# Side-chain swaps in a minibinder against the ribonuclease P protein

We start with a 76-residue helical minibinder, modelled with its first helix lying against the protein component of ribonuclease P from Chloroflexota.

Here is the target: MNRKYRLTNSSDFQRVRRTGKSFAHPLAILIASANDLPISRFGFTTGKALGSAVRRNRAKRLLREAIREQLTAIEPGWDIVVIARPMMIESSWSDILQAITNLLQRAGVFGK

And here is the starting design: QELENFSEDEEEALLVLSAEFNAAKNDGGFDLADVLDSFDAALSEGKEDDDGDVRYSDDFKRLVRELRDEFRRYFQ

This is the structural model for those sequences.
């Protein structure tokens, strides 16, 4: 994913934490906060409960791929953080895609 | 209302803990014990993390304790 679409610094995380709305699914949590940019930006993270760095990096990669599948449908102007939950790494790709689509729809960030 | 300048790792951890708190508040499918364990893990992390050094500031740990106490009161 292009670097300009990434949330990368502590001030971005702080703003999303303070101003974002959270949406939960058994496989992931999504936080969405409006921004003033002509693009949407994405952050991917996990909790410590997911385990090793290898497992956490794999979970982040799965989340990035799921968002990439929906990227053209996502409206500009959102900062979005997605948090992998432990059950996600044991789930099928189809279930992960459904979870992410569900969360994006509930957050109201699709153009439909 | 903290004006503390937390590190990137601290802000990421707070974001995850806050998100889990909010999910438990709004979604009865969350296991409350798992969320409390996440708070306790964050408080222990500043002592013996994967790098072997204390990584979290006293101000961060104080805030995490306050959030954990608020969580407990909410679900009493």
């Amino acid at each position: 994913m292009n670097r300009k679409y990434r949330l990368t610094n502590s001030s971005d995380f702080q703003r999303v934490r303070r101003t974002g709305k959270s949406f939960a699914h058994p496989l992931a949590i999504l936080i969405a906060s409006a921004n003033d940019l002509p693009i949407s930006r994405f952050g991917f993270t996990t909790g410590k409960a997911l385990g090793s760095a290898v497992r956490r990096n794999r979970a982040k990669r799965l989340l990035r791929e799921a968002i990439r599948e929906q990227l053209t449908a996502i409206e500009p102007g959102w900062d979005i953080v997605v948090i992998a939950r432990p059950m996600m790494i044991e789930s099928s790709w189809s279930d992960i895609l459904q979870a992410i689509t569900n969360l994006l729809q509930r957050a109201g960030v699709f153009g439909k | 209302q903290e004006l503390e300048n937390f590190s990137e790792d601290e802000e990421e951890a707070l974001l995850v803990l806050s998100a889990e708190f909010n999910a438990a508040k709004n979604d009865g499918g969350f296991d409350l014990a798992d969320v409390l364990d996440s708070f306790d893990a964050a408080l222990s992390e500043g002592k013996e993390d994967d790098d072997g050094d204390v990584r979290y500031s006293d101000d961060f740990k104080r805030l995490v304790r306050e959030l954990r106490d608020e969580f407990r009161r909410y679900f009493q």

On helix 1, the binder's L15 nestles among target F13, V16, R17, I31 and V81. Binder V16 meets target I83, while binder A19 meets target I29 and I31. Target R17 gets particular attention: binder L14 and S18 lie against it, and binder E11 forms a salt bridge with it. Beyond the helix, binder F30 reaches from a loop to target A24, I29 and R85.

Each design is compared with the best so far, which we call the parent sequence. Every structure and verdict here reflects a computer's prediction of the interface, with nothing measured in a lab.

## D27→A

Swapping the binder's loop residue D27 for alanine makes no appreciable difference in silico. The aspartate only grazes target A24, and alanine has no lasting partner. Binder F30 leaves target A24 and I29, while binder V16 picks up target T45. The carboxylate appears dispensable, and we keep the starting design.

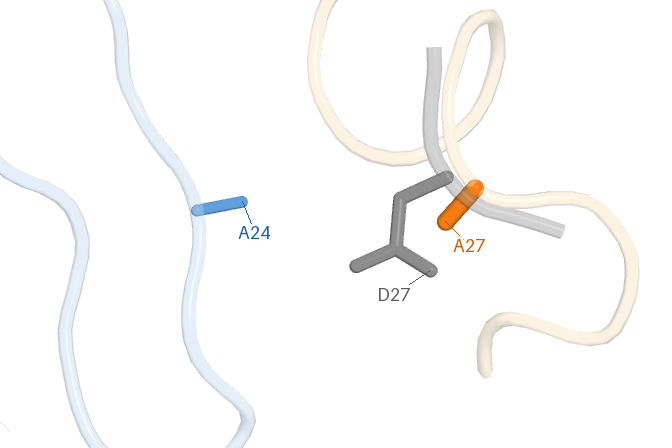
D27→A beside target A24, with the old side chain in gray, the new one in orange and the target in blue. Dashes in these pictures mark polar contacts in a single prediction; the text follows the consensus of the predictions, so the two can differ.

## S18→T and F60→L

Together, S18→T in helix 1 and F60→L in helix 3 are expected to help. Threonine lies against target R17, as serine does, and binder V16 gains contact with target T46. Neither side chain at position 60 engages the target steadily. Threonine's extra methyl might fit the arginine better, or leucine might suit the binder's own fold, but we cannot separate them. Both enter the parent sequence.

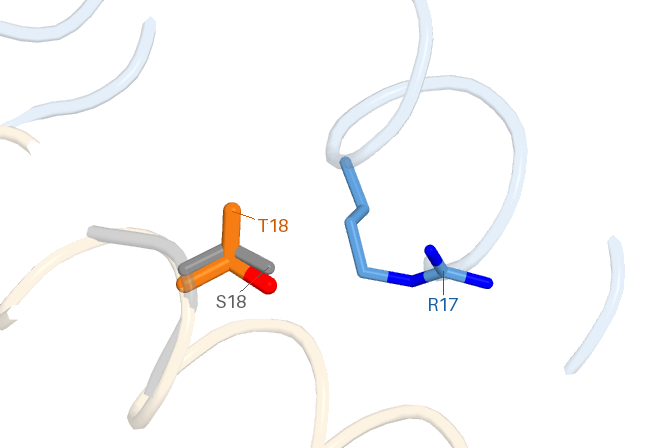
S18→T shown with target R17.

## E45→S

With E45→S in a binder loop, the design outperforms the parent sequence in silico. Glutamate has no regular partner on the target, whereas serine brushes target K48, and binder Y56 now settles against that lysine too. Perhaps the smaller residue lets the loop regions sit closer, offering an aromatic ring to lysine's long side chain. We carry S45 forward.

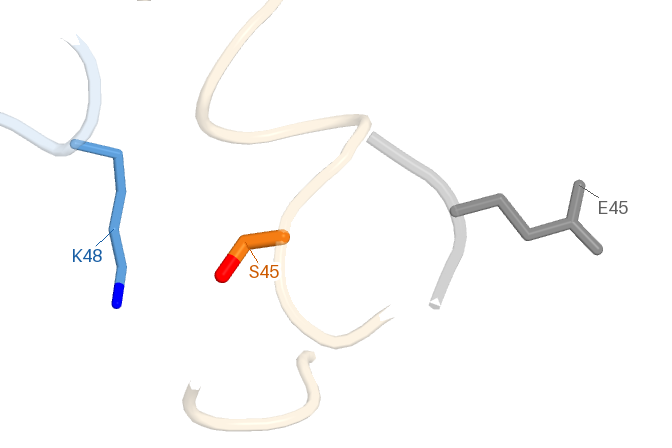
E45→S near target K48, with the old binder superimposed on the new pose.

## L14→E

Placing glutamate at position 14 of helix 1 is predicted to destabilize the complex severely. Leucine rests against target R17, but the new design cannot be placed reliably, so we have no new contacts to read. An acid beside an arginine sounds attractive, yet arginine also has a hydrocarbon stem, and covering it may be leucine's job. L14 stays.

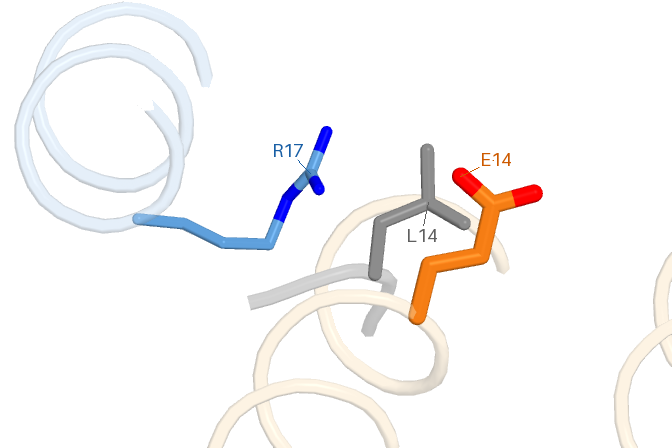
L14→E shown with target R17.

## A23→K and S38→R

The pair A23→K in helix 1 and S38→R in helix 2 is expected to hurt badly. In the parent sequence, A23 skims target A24 and I29, and S38 skims target A49. After the swaps, no trustworthy binding arrangement emerges. Long, positive side chains may crowd the interface or be repelled by this lysine- and arginine-rich target, though either swap could be responsible. We take neither.

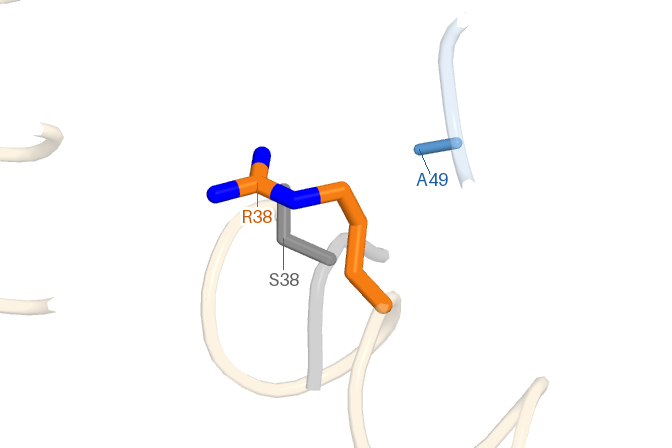
S38→R near target A49, with the variant overlaid on the earlier design's pose.

## E20→M

The design with E20→M in helix 1 underperforms in silico. Methionine, like glutamate, makes only glancing contact with target I29, so its hydrophobicity buys little. Elsewhere, binder N26 gains a hydrogen bond to the backbone of target S22, and binder D27 a salt bridge to target R106. However, binder E11 loses its bridge to target R17, and binder E8 and L15 leave target N9 and V16, respectively. These losses may outweigh the gains, and E20 remains.

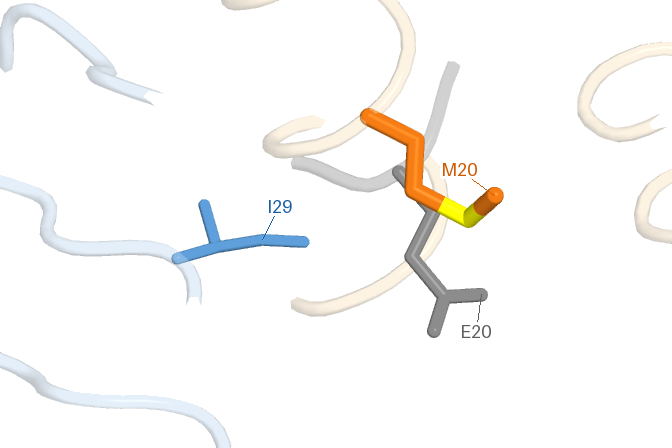
E20→M beside target I29.

## A42→T

In helix 2, A42→T is predicted to stabilize the complex. Both alanine and threonine sit just within reach of target K48, and no other contact changes, so the contacts offer no explanation. T42 joins the parent sequence.

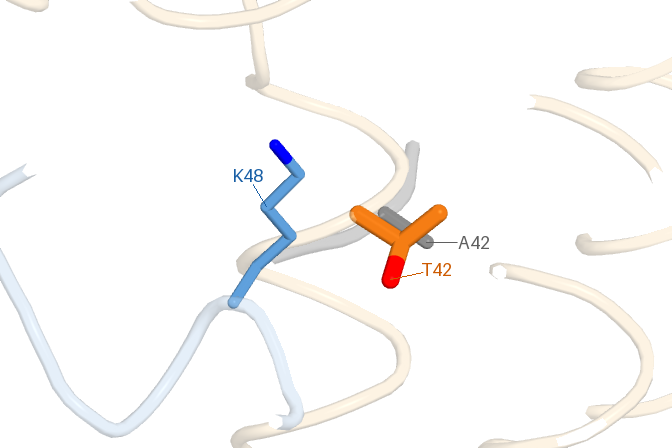
A42→T beside target K48.

## L15→Q

Swap L15 in helix 1 for glutamine, and we expect a much weaker binder. Leucine here contacts target V16, R17, I31 and V81. Glutamine retains R17 and V81 and hydrogen-bonds to the R17 backbone, but gives up target V16 and I31. Among other changes, binder E8 leaves target N9 and S10, and binder E12 gains a salt bridge to target K60. A polar amide is probably a poor match for this greasy patch, so we keep leucine.

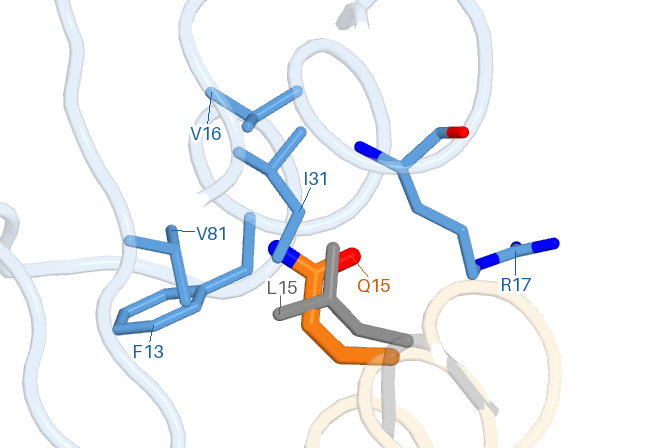
L15→Q among target F13, V16, R17, I31 and V81.

## A41→I

Enlarging A41 in helix 2 to isoleucine is expected to hurt. Either residue lies against target K48 and A49, so the extra carbons find no new partner. A branched side chain may be too bulky at this close approach, although the contacts do not establish that. Alanine stays.

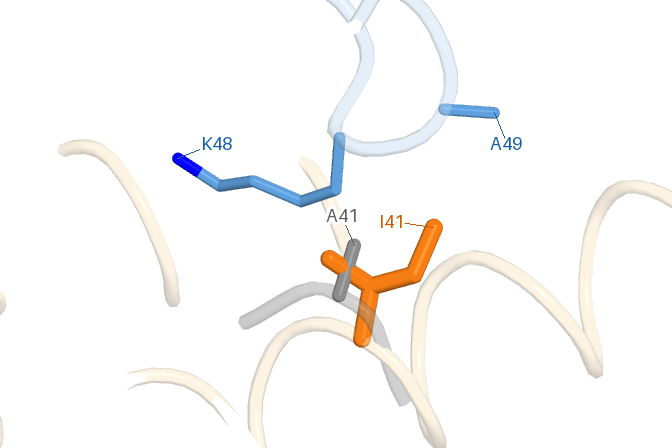
A41→I with target K48 and A49.

## D34→E

The design carrying D34→E in helix 2 is expected to be a stronger binder. Aspartate already forms a salt bridge with target R85. Glutamate preserves it and also rests against target P86, while binder E20 eases away from target I29. The extra methylene plausibly supplies reach and a little nonpolar surface without sacrificing the charge pair. E34 goes into the parent sequence.

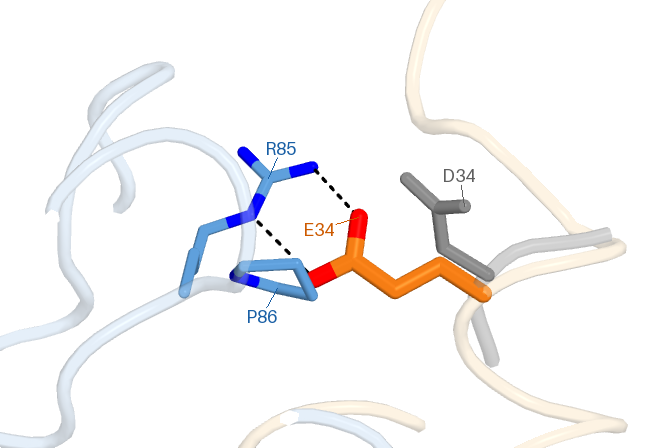
D34→E with target R85 and P86.

## E20→D

Shortening E20 in helix 1 to aspartate is predicted to destabilize the complex. Glutamate lightly touches target I29 and G47, and aspartate brushes only I29. That small difference hardly explains the result. Since methionine also falls short here, glutamate's combination of length and charge may matter, and we retain it.

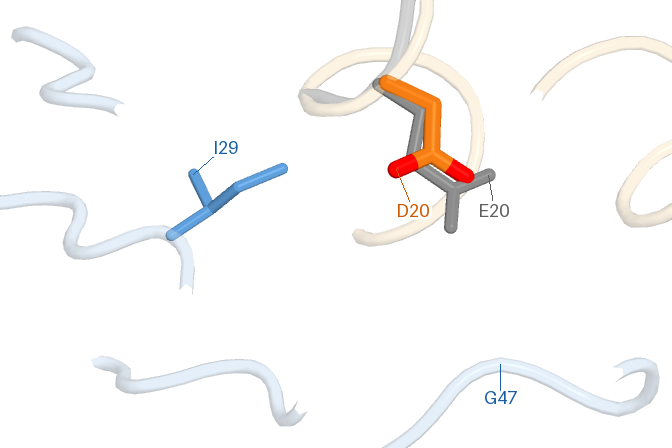
E20→D near target I29 and G47.

## E2→S

Near the binder's amino terminus, the loop swap E2→S leaves the prediction essentially level. Glutamate hydrogen-bonds to target Q14, and serine holds no persistent contact. A bond from a chain end, likely mobile and competing with water, may be worth little. The parent sequence is unchanged.

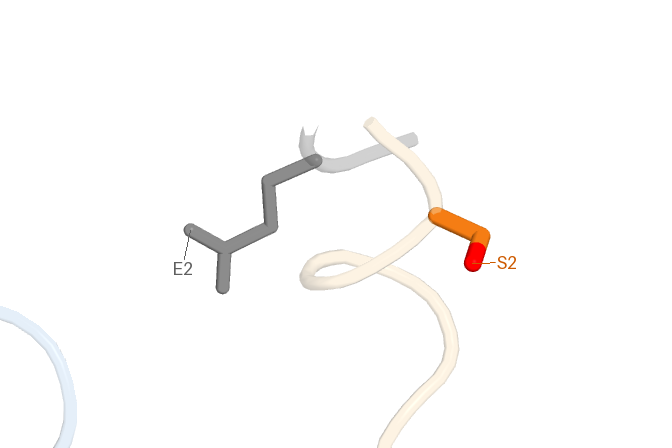
E2→S with the old binder superimposed on the new pose and no target residue near enough to draw.

## E8→D and L14→Q

Combining E8→D and L14→Q, both in helix 1, gives a design that greatly underperforms in silico. Binder E8 lies along target T8, N9 and S10, and aspartate lets go of that stretch. Glutamine still meets target R17, but the whole binder shifts. Binder E11 loses its salt bridge to R17, and binder L15 and E34 leave target V16 and P86, respectively. New contacts, such as binder F6 with target F13, apparently do not compensate. Shorter reach, added polarity or both could be the cause, and we discard the pair.

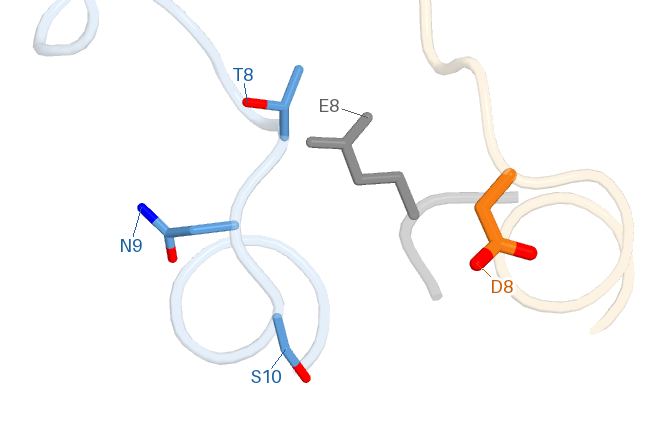
E8→D with target T8, N9 and S10.

## E8→D and L15→Y

Pairing E8→D with L15→Y in the same helix is expected to hurt a great deal. Aspartate again disengages from target T8, N9 and S10. Tyrosine keeps most of leucine's partners, drops target V16, adds target Q14 and T45, and hydrogen-bonds to the backbone of target F13. Meanwhile, binder E11 moves its hydrogen bond from target Q14 to S10. The large ring may displace its neighbours, but we cannot divide the blame between the swaps. Notice that a residue can gain partners while the design loses ground. Neither swap is kept.

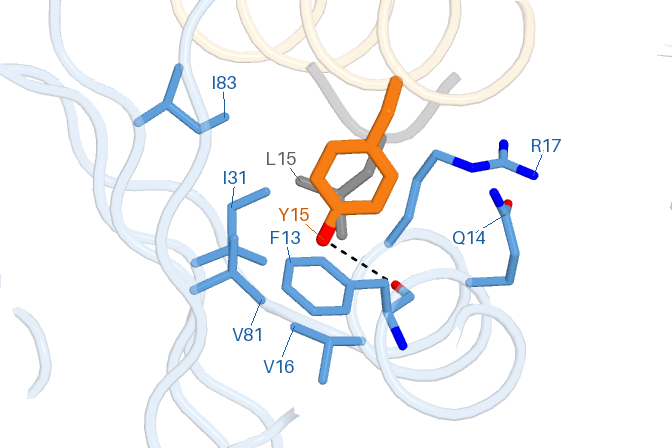
L15→Y among target F13, Q14, V16, R17, I31, V81 and I83.

## T42→V

With T42→V in helix 2, we expect a weaker binder. Valine grazes target K48 just as threonine does, while binder L15 loses contact with target F13. Valine has nearly threonine's shape, with a methyl in place of the hydroxyl, which suggests that the hydroxyl contributes something. T42 stays.

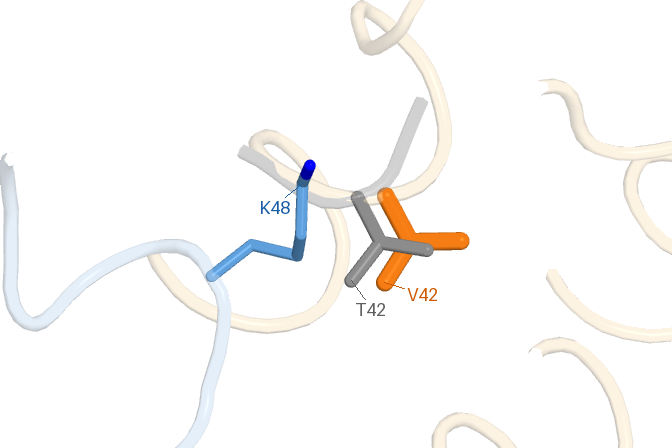
T42→V beside target K48.

## S38→E

Introducing glutamate at position 38 of helix 2 is predicted to destabilize the complex. Serine scarcely reaches target A49, whereas glutamate lies against target G47 and hydrogen-bonds to the backbone of K48 and A49. Binder A19 also gains target I29, but binder L15 loses target F13 and binder E34 loses target P86. Gripping here may compromise the fit elsewhere, so we keep serine.

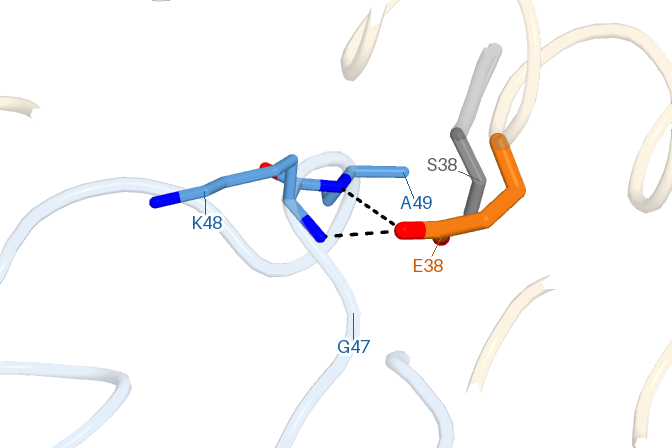
S38→E with target G47, K48 and A49.

## T42→S

Trimming T42 in helix 2 to serine makes the design underperform by a wide margin in silico. The faint contact with target K48 persists, and binder F30 slips off target I29, which does little to explain so large an effect. With alanine, valine and serine all behind threonine, this position may benefit from having both a branch and a hydroxyl. We retain threonine.

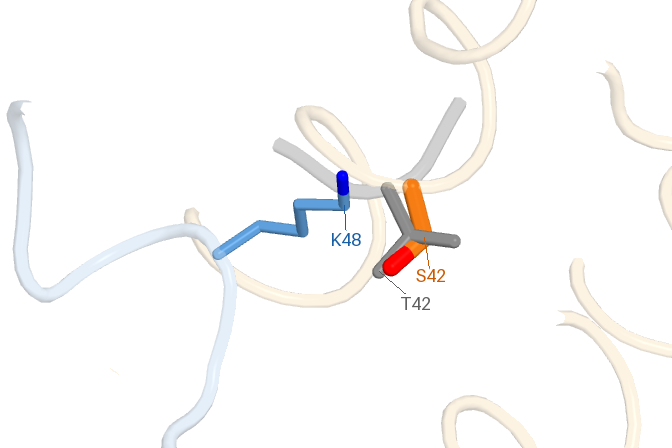
T42→S beside target K48.

## D51→Q

The loop swap D51→Q is predicted to be roughly neutral. Neither residue stays in touch with the target, so this charge seems to matter little to the interface. The parent sequence keeps D51.

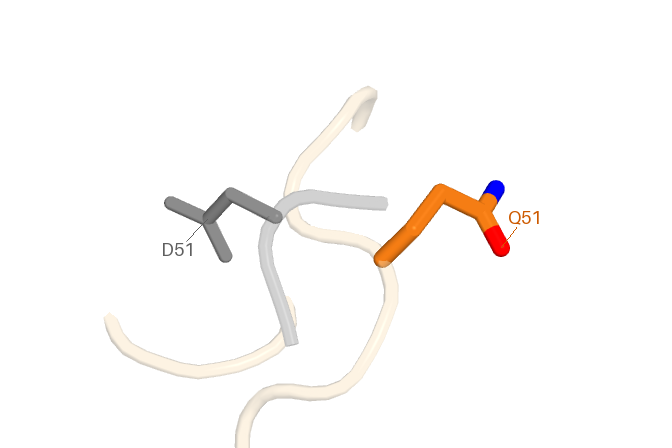
D51→Q, with no target residue close enough to show.

## S18→T, D34→E, A42→T, E45→S and F60→L together

These are the swaps in the overall best design: QELENFSEDEEEALLVLTAEFNAAKNDGGFDLAEVLDSFDATLSSGKEDDDGDVRYSDDLKRLVRELRDEFRRYFQ

It is expected to be a much stronger binder than the starting design, and its interface is predicted with confidence.

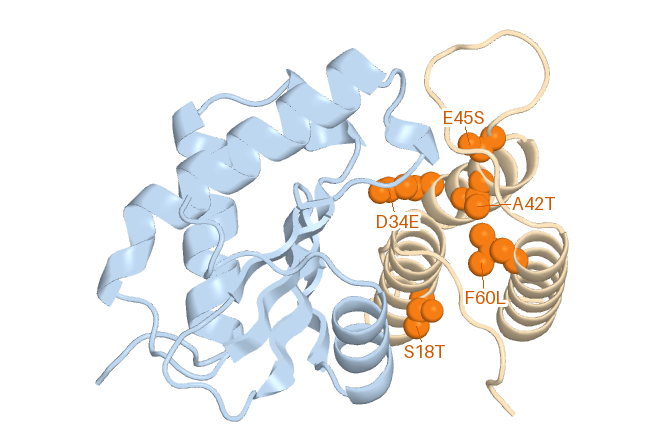
The whole final complex, with the target in pale blue, the binder in pale orange and side chains that differ from the start as orange spheres.

So what does this target want? The predictions favor a hydrophobic centre on helix 1, with binder L15 against target F13, V16, I31, V81 and I83, supported by binder V16 and A19. They favor surrounding target R17 with binder L14, L15 and T18, leaving the salt bridge to binder E11. Binder E12 hydrogen-bonds to target T45, and binder E8 reaches target T8 through S10, though its individual worth is untested.

Further along the binder, they favor glutamate at 20, glutamate at 34 to meet target R85 and P86, and small residues at 38 and 41. Near target K48, they prefer threonine at binder position 42 and serine at 45, with binder Y56 against the lysine. Binder loop positions 2, 27 and 51 tolerate the swaps tried.

The predictions argue against making the leucines at 14 and 15 polar, adding bulk opposite target K48 and A49, and trading established contacts for extra hydrogen bonds. They favor preserving the hydrophobic centre and making modest adjustments around it.